User: One phenylalanine near the C-terminus of my target is ringed by binder side chains. The target is the UDP-N-acetylglucosamine transferase subunit ALG13, and the design is a 64-residue minibinder.

Target: MASKYSKTGKGVFITVGTTAFDDLITALLVPSIITQLHGLGFNEIRVQYGKGKDVYDAAFTPEFKSTVNETRMSIAGFEYEESSRITELIKEADLIISHAGSGTILDALRYQKAIIVVPNESLMDNHQAELANEMSKQKYVIRGKLDQFAENITQAQSYRFKHFPRTGSKKFVEVLEDEIEKAEKDKMYGEG

Starting binder: MRAVLDRLMRELGQPEESIPTQIMIFMDDTDEGLETVTDPKTRKGLREMRAVLDREFERVRRAR

Structure prediction before any mutation:
């Protein structure tokens, strides 16, 4: 079957949610990554920088701006958007690079998006790394590392992501409704 | 709602999936249910279950 999504360019969505993950932003917004993405056919980057506006702005050095201009890369950043808008950005993107927020991961899996998940090593207990490792073992995501983004991005272009099991809500809702009805009956008979 | 989640894990849980992944599958089920179910009581239960799933995901994410 011939491909039907032959858009002239691809998009990357980079997100740290509403958190501070400055190292992710500074590692990605560099000339070499822009050049690599351009060579892979990407022409759009959207960045949710969360609490990292200062590092986002600082990434636009003269060299970075020159590379962006030469590649004609469209880059825009923002601190916060409603969840529906974030979902739209994920649906439009061809590659997601994310801090491991559960909503972002779920949307990426739901819409079968290539996703690189990057644990924030500055967290005291580093639970994001444990999540990323577990999901990567199951081949749902690529576990990214701040010093390996070039390799991670290359890997994402051909990686065989496991299909997220979408069994449908029918039985889930039936169980929930059954429990709600049981609770209603218990309350009715238990009231004096 | 925690007792309901325990039942969902027993009856609908996929044994080959990790706990975090199974929680995400149930999150997807609640979101899909909220798009299709019209009964207000069931919708309230779906929203409450989604909140339980969000908290449980954070708890499991923090566990060693």

How do they fit together?

Model: That residue is target F172, contacted by L8, L12, F26, D29, T30, L46 and M49 from the binder's three helices. Binder helix 2 also covers a hydrophobic patch around target M135 and F164, with salt bridges nearby. Every structure and outcome here comes from computation, and none from measurement.

Positions up to 64 are the binder's, and the target residues discussed run from 100 upward. Each variant is compared with the reference, the best design so far.

User: Is M24L/F57L likely to be harmful to binding?

Model: No, it is predicted to be neutral, so the start remains the reference. In helix 2, L24 keeps methionine's contacts with target M135 and F164 but loses S102 and I105. In helix 3, the smaller L57 leaves target L131 and only grazes S102. The two effects could be negligible or could cancel.

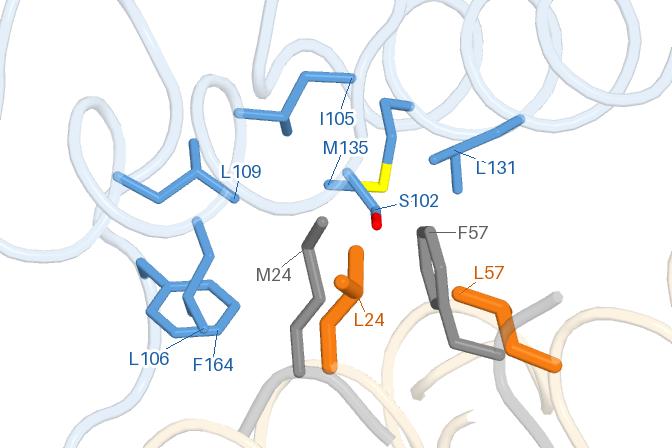
M24L/F57L near target S102, L131, M135 and F164, with old side chains gray, new ones orange and target residues blue. These views use one predicted model apiece and draw its polar contacts as dashes; the text counts only contacts that most of the models share.

User: After T30Y, does the binder bind more or less avidly?

Model: Far less avidly, the prediction suggests. T30 in helix 2 rests against target F172, and the variant cannot be placed reliably. A tyrosine ring may be too bulky for this crowded spot.

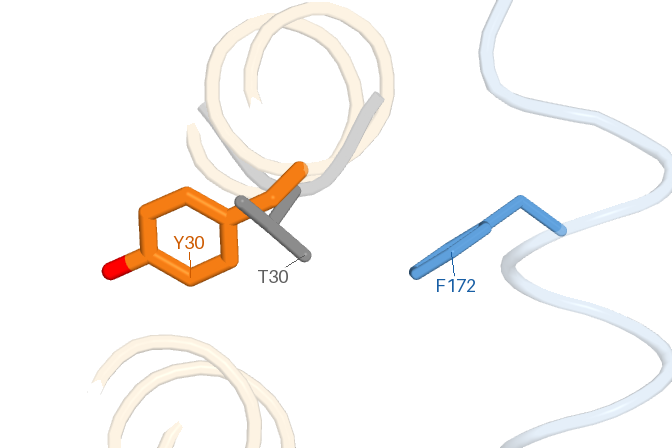
T30Y beside target F172, with the variant laid onto the earlier design's pose.

User: If we swap in T42K, does the binder hold on any differently?

Model: Yes, its predicted hold weakens. T42 in helix 3 hydrogen-bonds to target E177. Lysine forms a salt bridge instead, while binder T30 loses its packing against F172, and K41 against E184. The short hydroxyl side chain may simply fit better than a long, flexible charge.

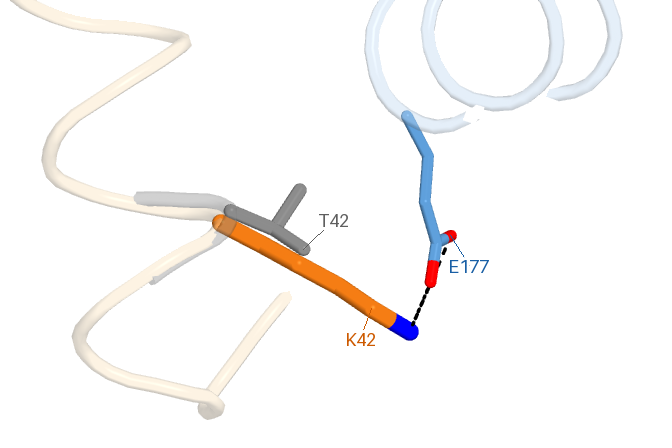
T42K beside target E177, with the old binder laid onto the new pose.

User: How does M24L alone fare against the reference?

Model: It fares better in the prediction and becomes the reference. Leucine keeps target S102, M135 and F164 and trades I105 for L106, perhaps filling this hydrophobic patch with less flexibility than methionine. This suggests that F57L offsets the gain in the earlier pair.

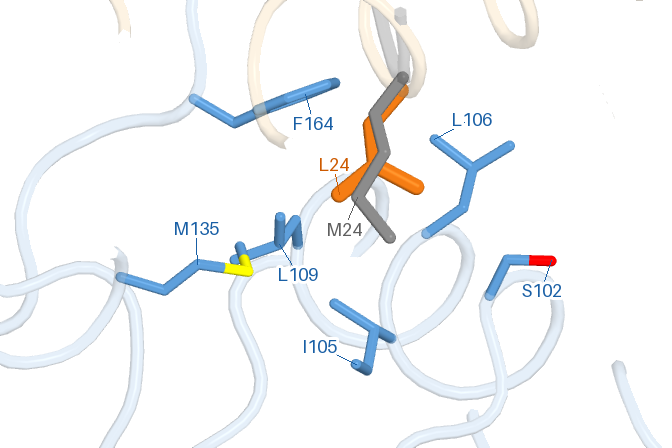
M24L among target S102, I105, L106, M135 and F164.

User: Is V4K/D29L likely to hurt binding?

Model: Yes, it is predicted to be harmful. In helix 1, K4 stays against target E179 and adds I180. In helix 2, L29 adds G168 to S169 and F172. However, binder L46 and M49 lose F172, and M1 loses L176. Those losses may outweigh the additions, though neither mutation can be blamed alone.

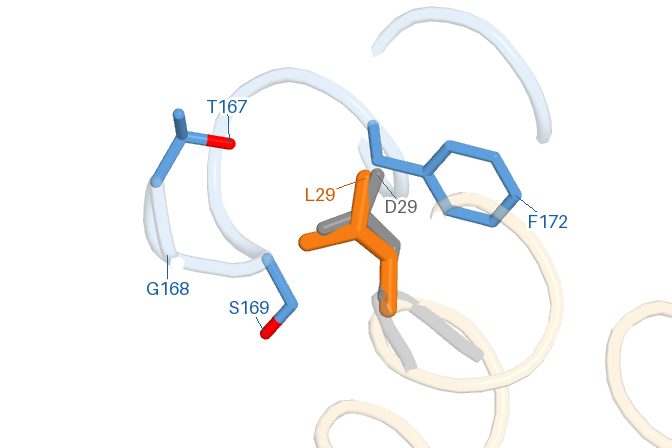
D29L beside target T167, G168, S169 and F172.

User: With R7D/M27Q, is binding more or less avid?

Model: Much less avid, as modelled. R7 in helix 1 forms salt bridges with target D178 and E179, whereas aspartate puts a negative charge beside E179. In helix 2, Q27 only brushes target S102, where methionine packs. Repulsion is a plausible cause, but the polar glutamine may contribute.

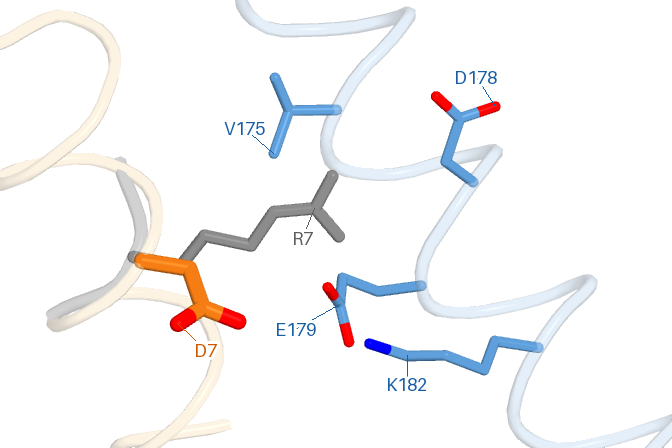
R7D near target V175, D178, E179 and K182.

User: Does F26W/G33H change the binder's hold?

Model: Yes, it is predicted to lose much of its hold. In helix 2, W26 still meets target F172, and H33 reaches V173 and hydrogen-bonds to E177, where glycine makes little contact. Yet the binder shifts, and its R7 loses the D178 salt bridge. The added bulk may be displacing it.

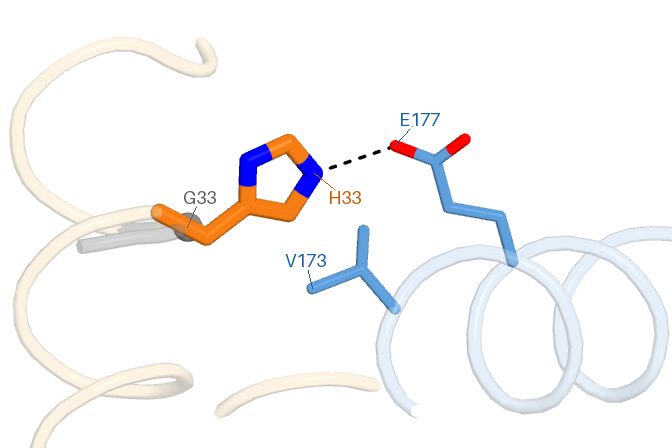
G33H beside target V173 and E177, with the old binder laid onto the new pose.

User: How does E17T compare with the reference?

Model: Its computed binding is far worse. From the loop before helix 2, E17 hydrogen-bonds to target Q138 and Y140 and pairs with K162. Threonine merely skims P165, and binder S18 loses its bond to Q138 too. This polar cluster seems to need glutamate's reach and charge.

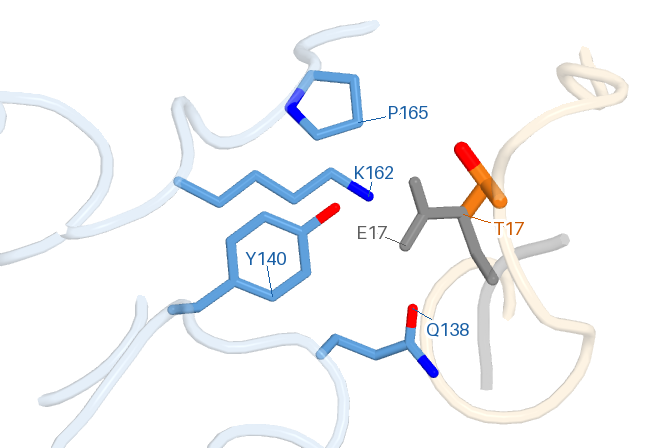
E17T near target Q138, Y140, K162 and P165.

User: Is S18W likely to be harmful?

Model: Yes, severely so in the prediction. S18, in the same loop, hydrogen-bonds to target Q138. With tryptophan, no dependable arrangement emerges, so it is only an inference that the large ring crowds a site suited to a small hydroxyl.

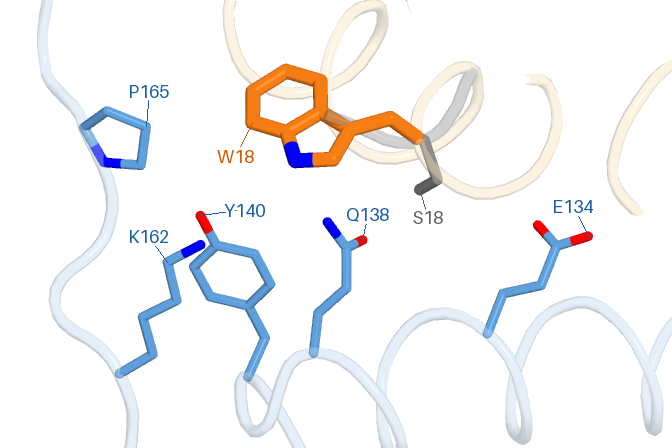
S18W near target E134, Q138 and Y140, with the variant laid onto the earlier design's pose.

User: After R7K/R61L, does it bind more or less avidly?

Model: More avidly, by prediction, and both mutations join M24L in the reference. K7 keeps target V175 and the E179 salt bridge but gives up D178. In helix 3, L61 exchanges arginine's hydrogen bonds to the target backbone for packing against H127 and E130, while keeping L131. Leucine may suit that partly nonpolar surface, and binder R62 gains a salt bridge to D125, but neither mutation is tested alone.

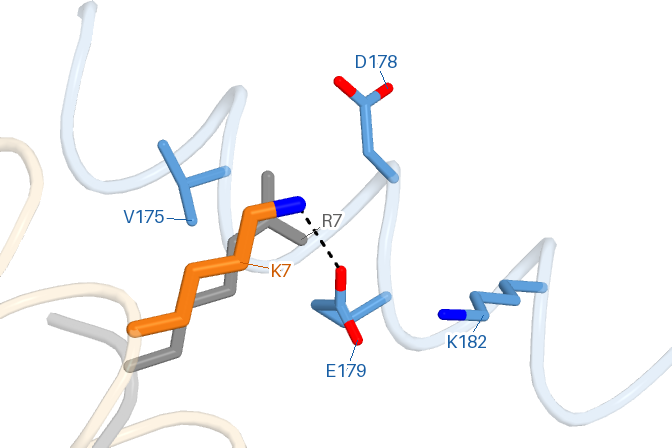
R7K near target V175, D178, E179 and K182.

User: If we swap in T30A/F57L, does it hold on differently?

Model: Yes, it is expected to hold on better, and both mutations carry into the reference. A30 sits against target F172, which threonine hardly reaches in the preceding reference. L57 again loses L131, while binder L24 regains L106. A snug alanine is an appealing explanation, given the tyrosine result, but F57L might also behave differently beside L61.

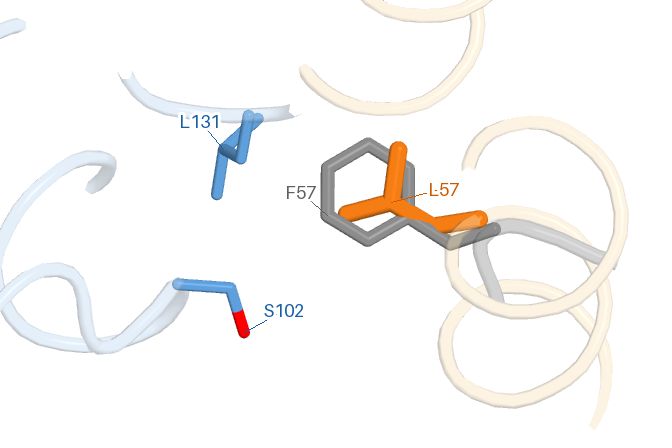
F57L beside target S102 and L131.

User: How does L12F/L24F fare?

Model: It is predicted to fare worse. In helix 1, F12 trades target F172 for V175, and binder K7 loses its salt bridge to E179. F24 spreads further across its patch, adding target S102, I105, L109 and L131. Broader contact evidently does not ensure a better fit, though either ring could be responsible.

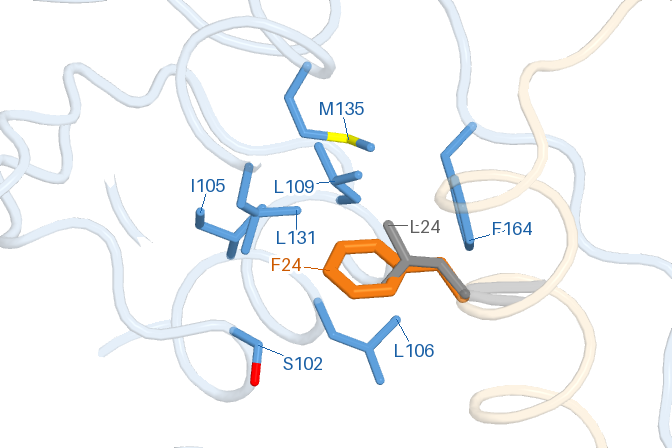
L24F among target I105, L106, L109, L131, M135 and F164.

User: Is L12Y/E58K likely to harm binding?

Model: Yes, the predicted effect is harmful. Position 58 in helix 3 touches target H127 with either side chain. Y12, like F12, leaves F172 for V175, and binder K7 again loses E179. The repetition suggests that aromatic rings fit poorly at 12, although both variants carry a second mutation.

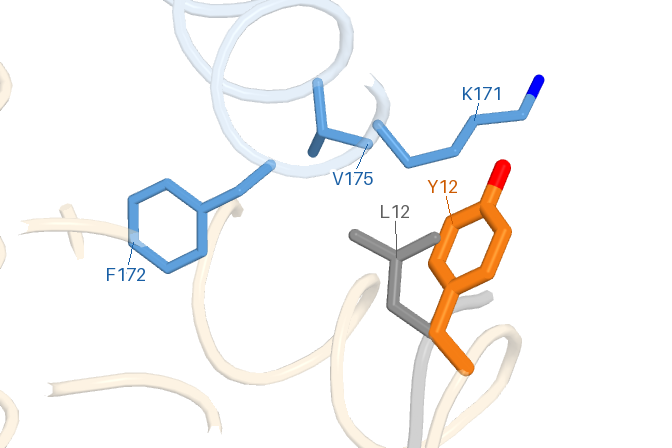
L12Y near target K171, F172 and V175.

User: After K7Q/P20E, is binding more or less avid?

Model: Apparently neither; predicted binding is about the same, and the reference stays. Q7 loses the salt bridge but still lies along target V175 and E179. In helix 2, E20 touches target E134 as proline does, despite their like charges. Packing at 7 may matter more than a positive charge.

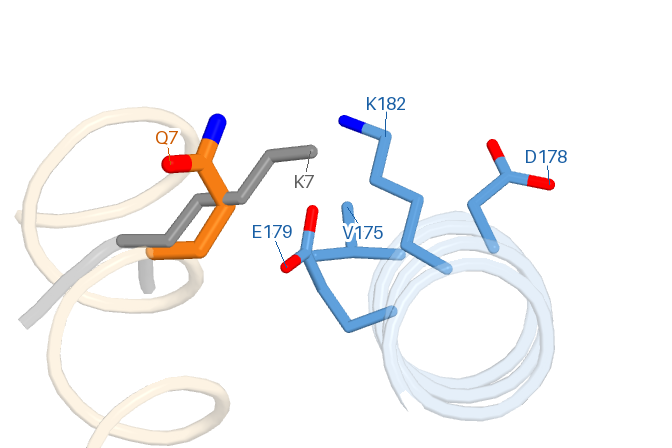
K7Q near target V175, D178, E179 and K182.

User: Does swapping in F26M/E32P alter the hold?

Model: Yes, the modelled hold is far weaker. M26 still meets target F172, though without an aromatic ring. P32 loses glutamate's salt bridge to target R166 and most of its contact with S169. Proline may also distort helix 2, but the pair leaves the cause unresolved.

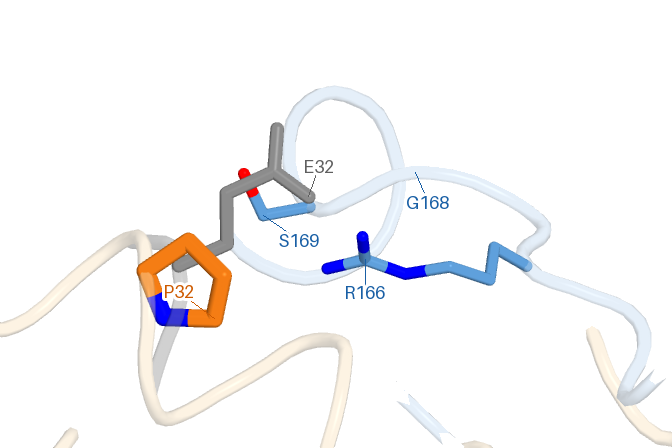
E32P near target R166, G168 and S169.

User: How does D29E fare by comparison?

Model: About equally in the prediction, so D29 stays. Both acids hydrogen-bond to target T167 and lie against S169 and F172. The longer glutamate also reaches G168, with no apparent benefit.

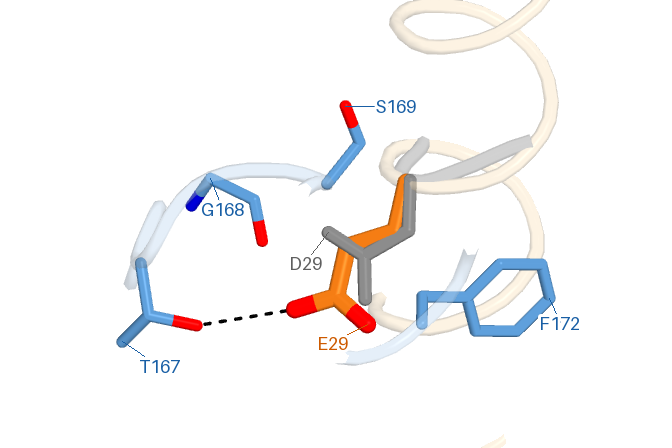
D29E beside target T167, G168, S169 and F172.

User: Is R64F likely to be harmful?

Model: No, it is computed to be neutral, and the reference is unchanged. The binder's terminal arginine rests on target E130 and pairs with E134, which phenylalanine only grazes. A salt bridge at a presumably mobile chain end may be worth little.

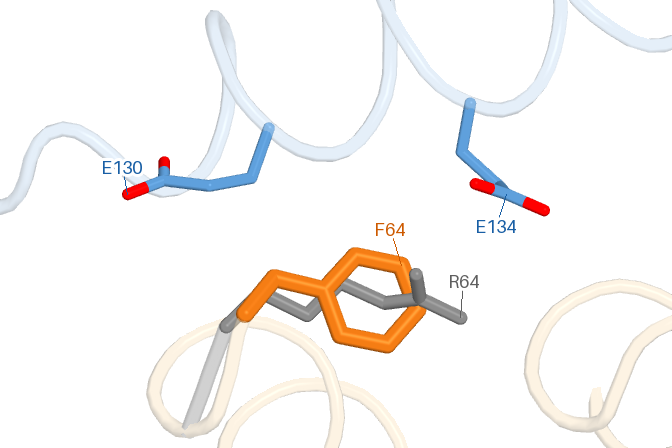
R64F near target E130 and E134.

User: After E11P, does it bind more or less avidly?

Model: Less avidly, according to the prediction. E11 scarcely reaches target V175, and proline makes no consistent contact. However, neighboring binder L12 loses K171 and F172. Proline lacks a backbone amide hydrogen, so it probably disturbs helix 1 and the packing that depends on it.

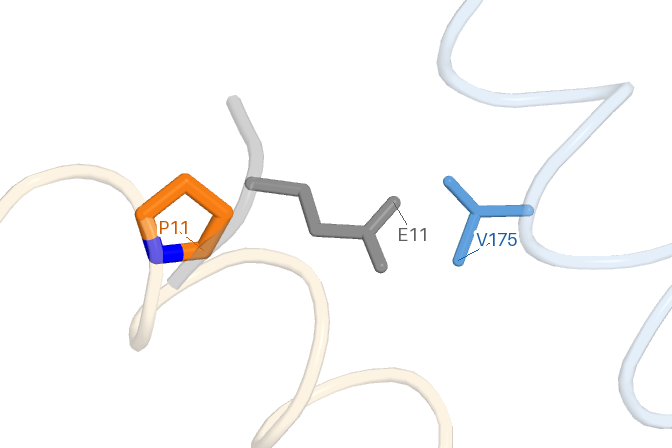
E11P near target V175.

User: Which design is best overall, and what does this target want?

Model: The best is R7K/M24L/T30A/F57L/R61L, with a confidently modelled interface and far better predicted binding than the start.

Its sequence: MRAVLDKLMRELGQPEESIPTQILIFMDDADEGLETVTDPKTRKGLREMRAVLDRELERVLRAR

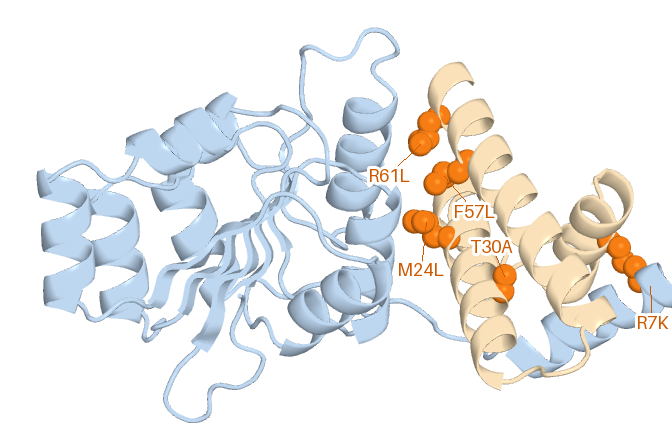
The whole final complex, with the target pale blue, the binder pale orange and side chains that differ from the start as orange spheres.

The predictions favor a close hydrophobic fit around target F172, supplied by binder L8, L12, F26, A30, L46 and M49. Position 30 appears to need a small side chain, and 12 an aliphatic one. Leucine is favored at 24 against target L106, M135 and F164. Binder L61 covers L131, though its benefit is seen only together with K7.

Around this core, they favor glutamate at 17 for target Y140 and K162, serine at 18 for Q138, and threonine at 42 for E177. The best design also keeps acids at 28, 31 and 32 facing target R110 and R166. Position 7 seems to suit a long positive or neutral polar side chain, 29 accepts either acid, and 64 tolerates losing its charge.

The predictions argue against large rings at 18 and 30, shortening 17, and proline at 11. Paired mutations also cast doubt on an acid at 7, aromatics at 12, proline at 32 and added bulk at 26 and 33. Overall, they favor side chains that fit without disturbing their neighbors' contacts.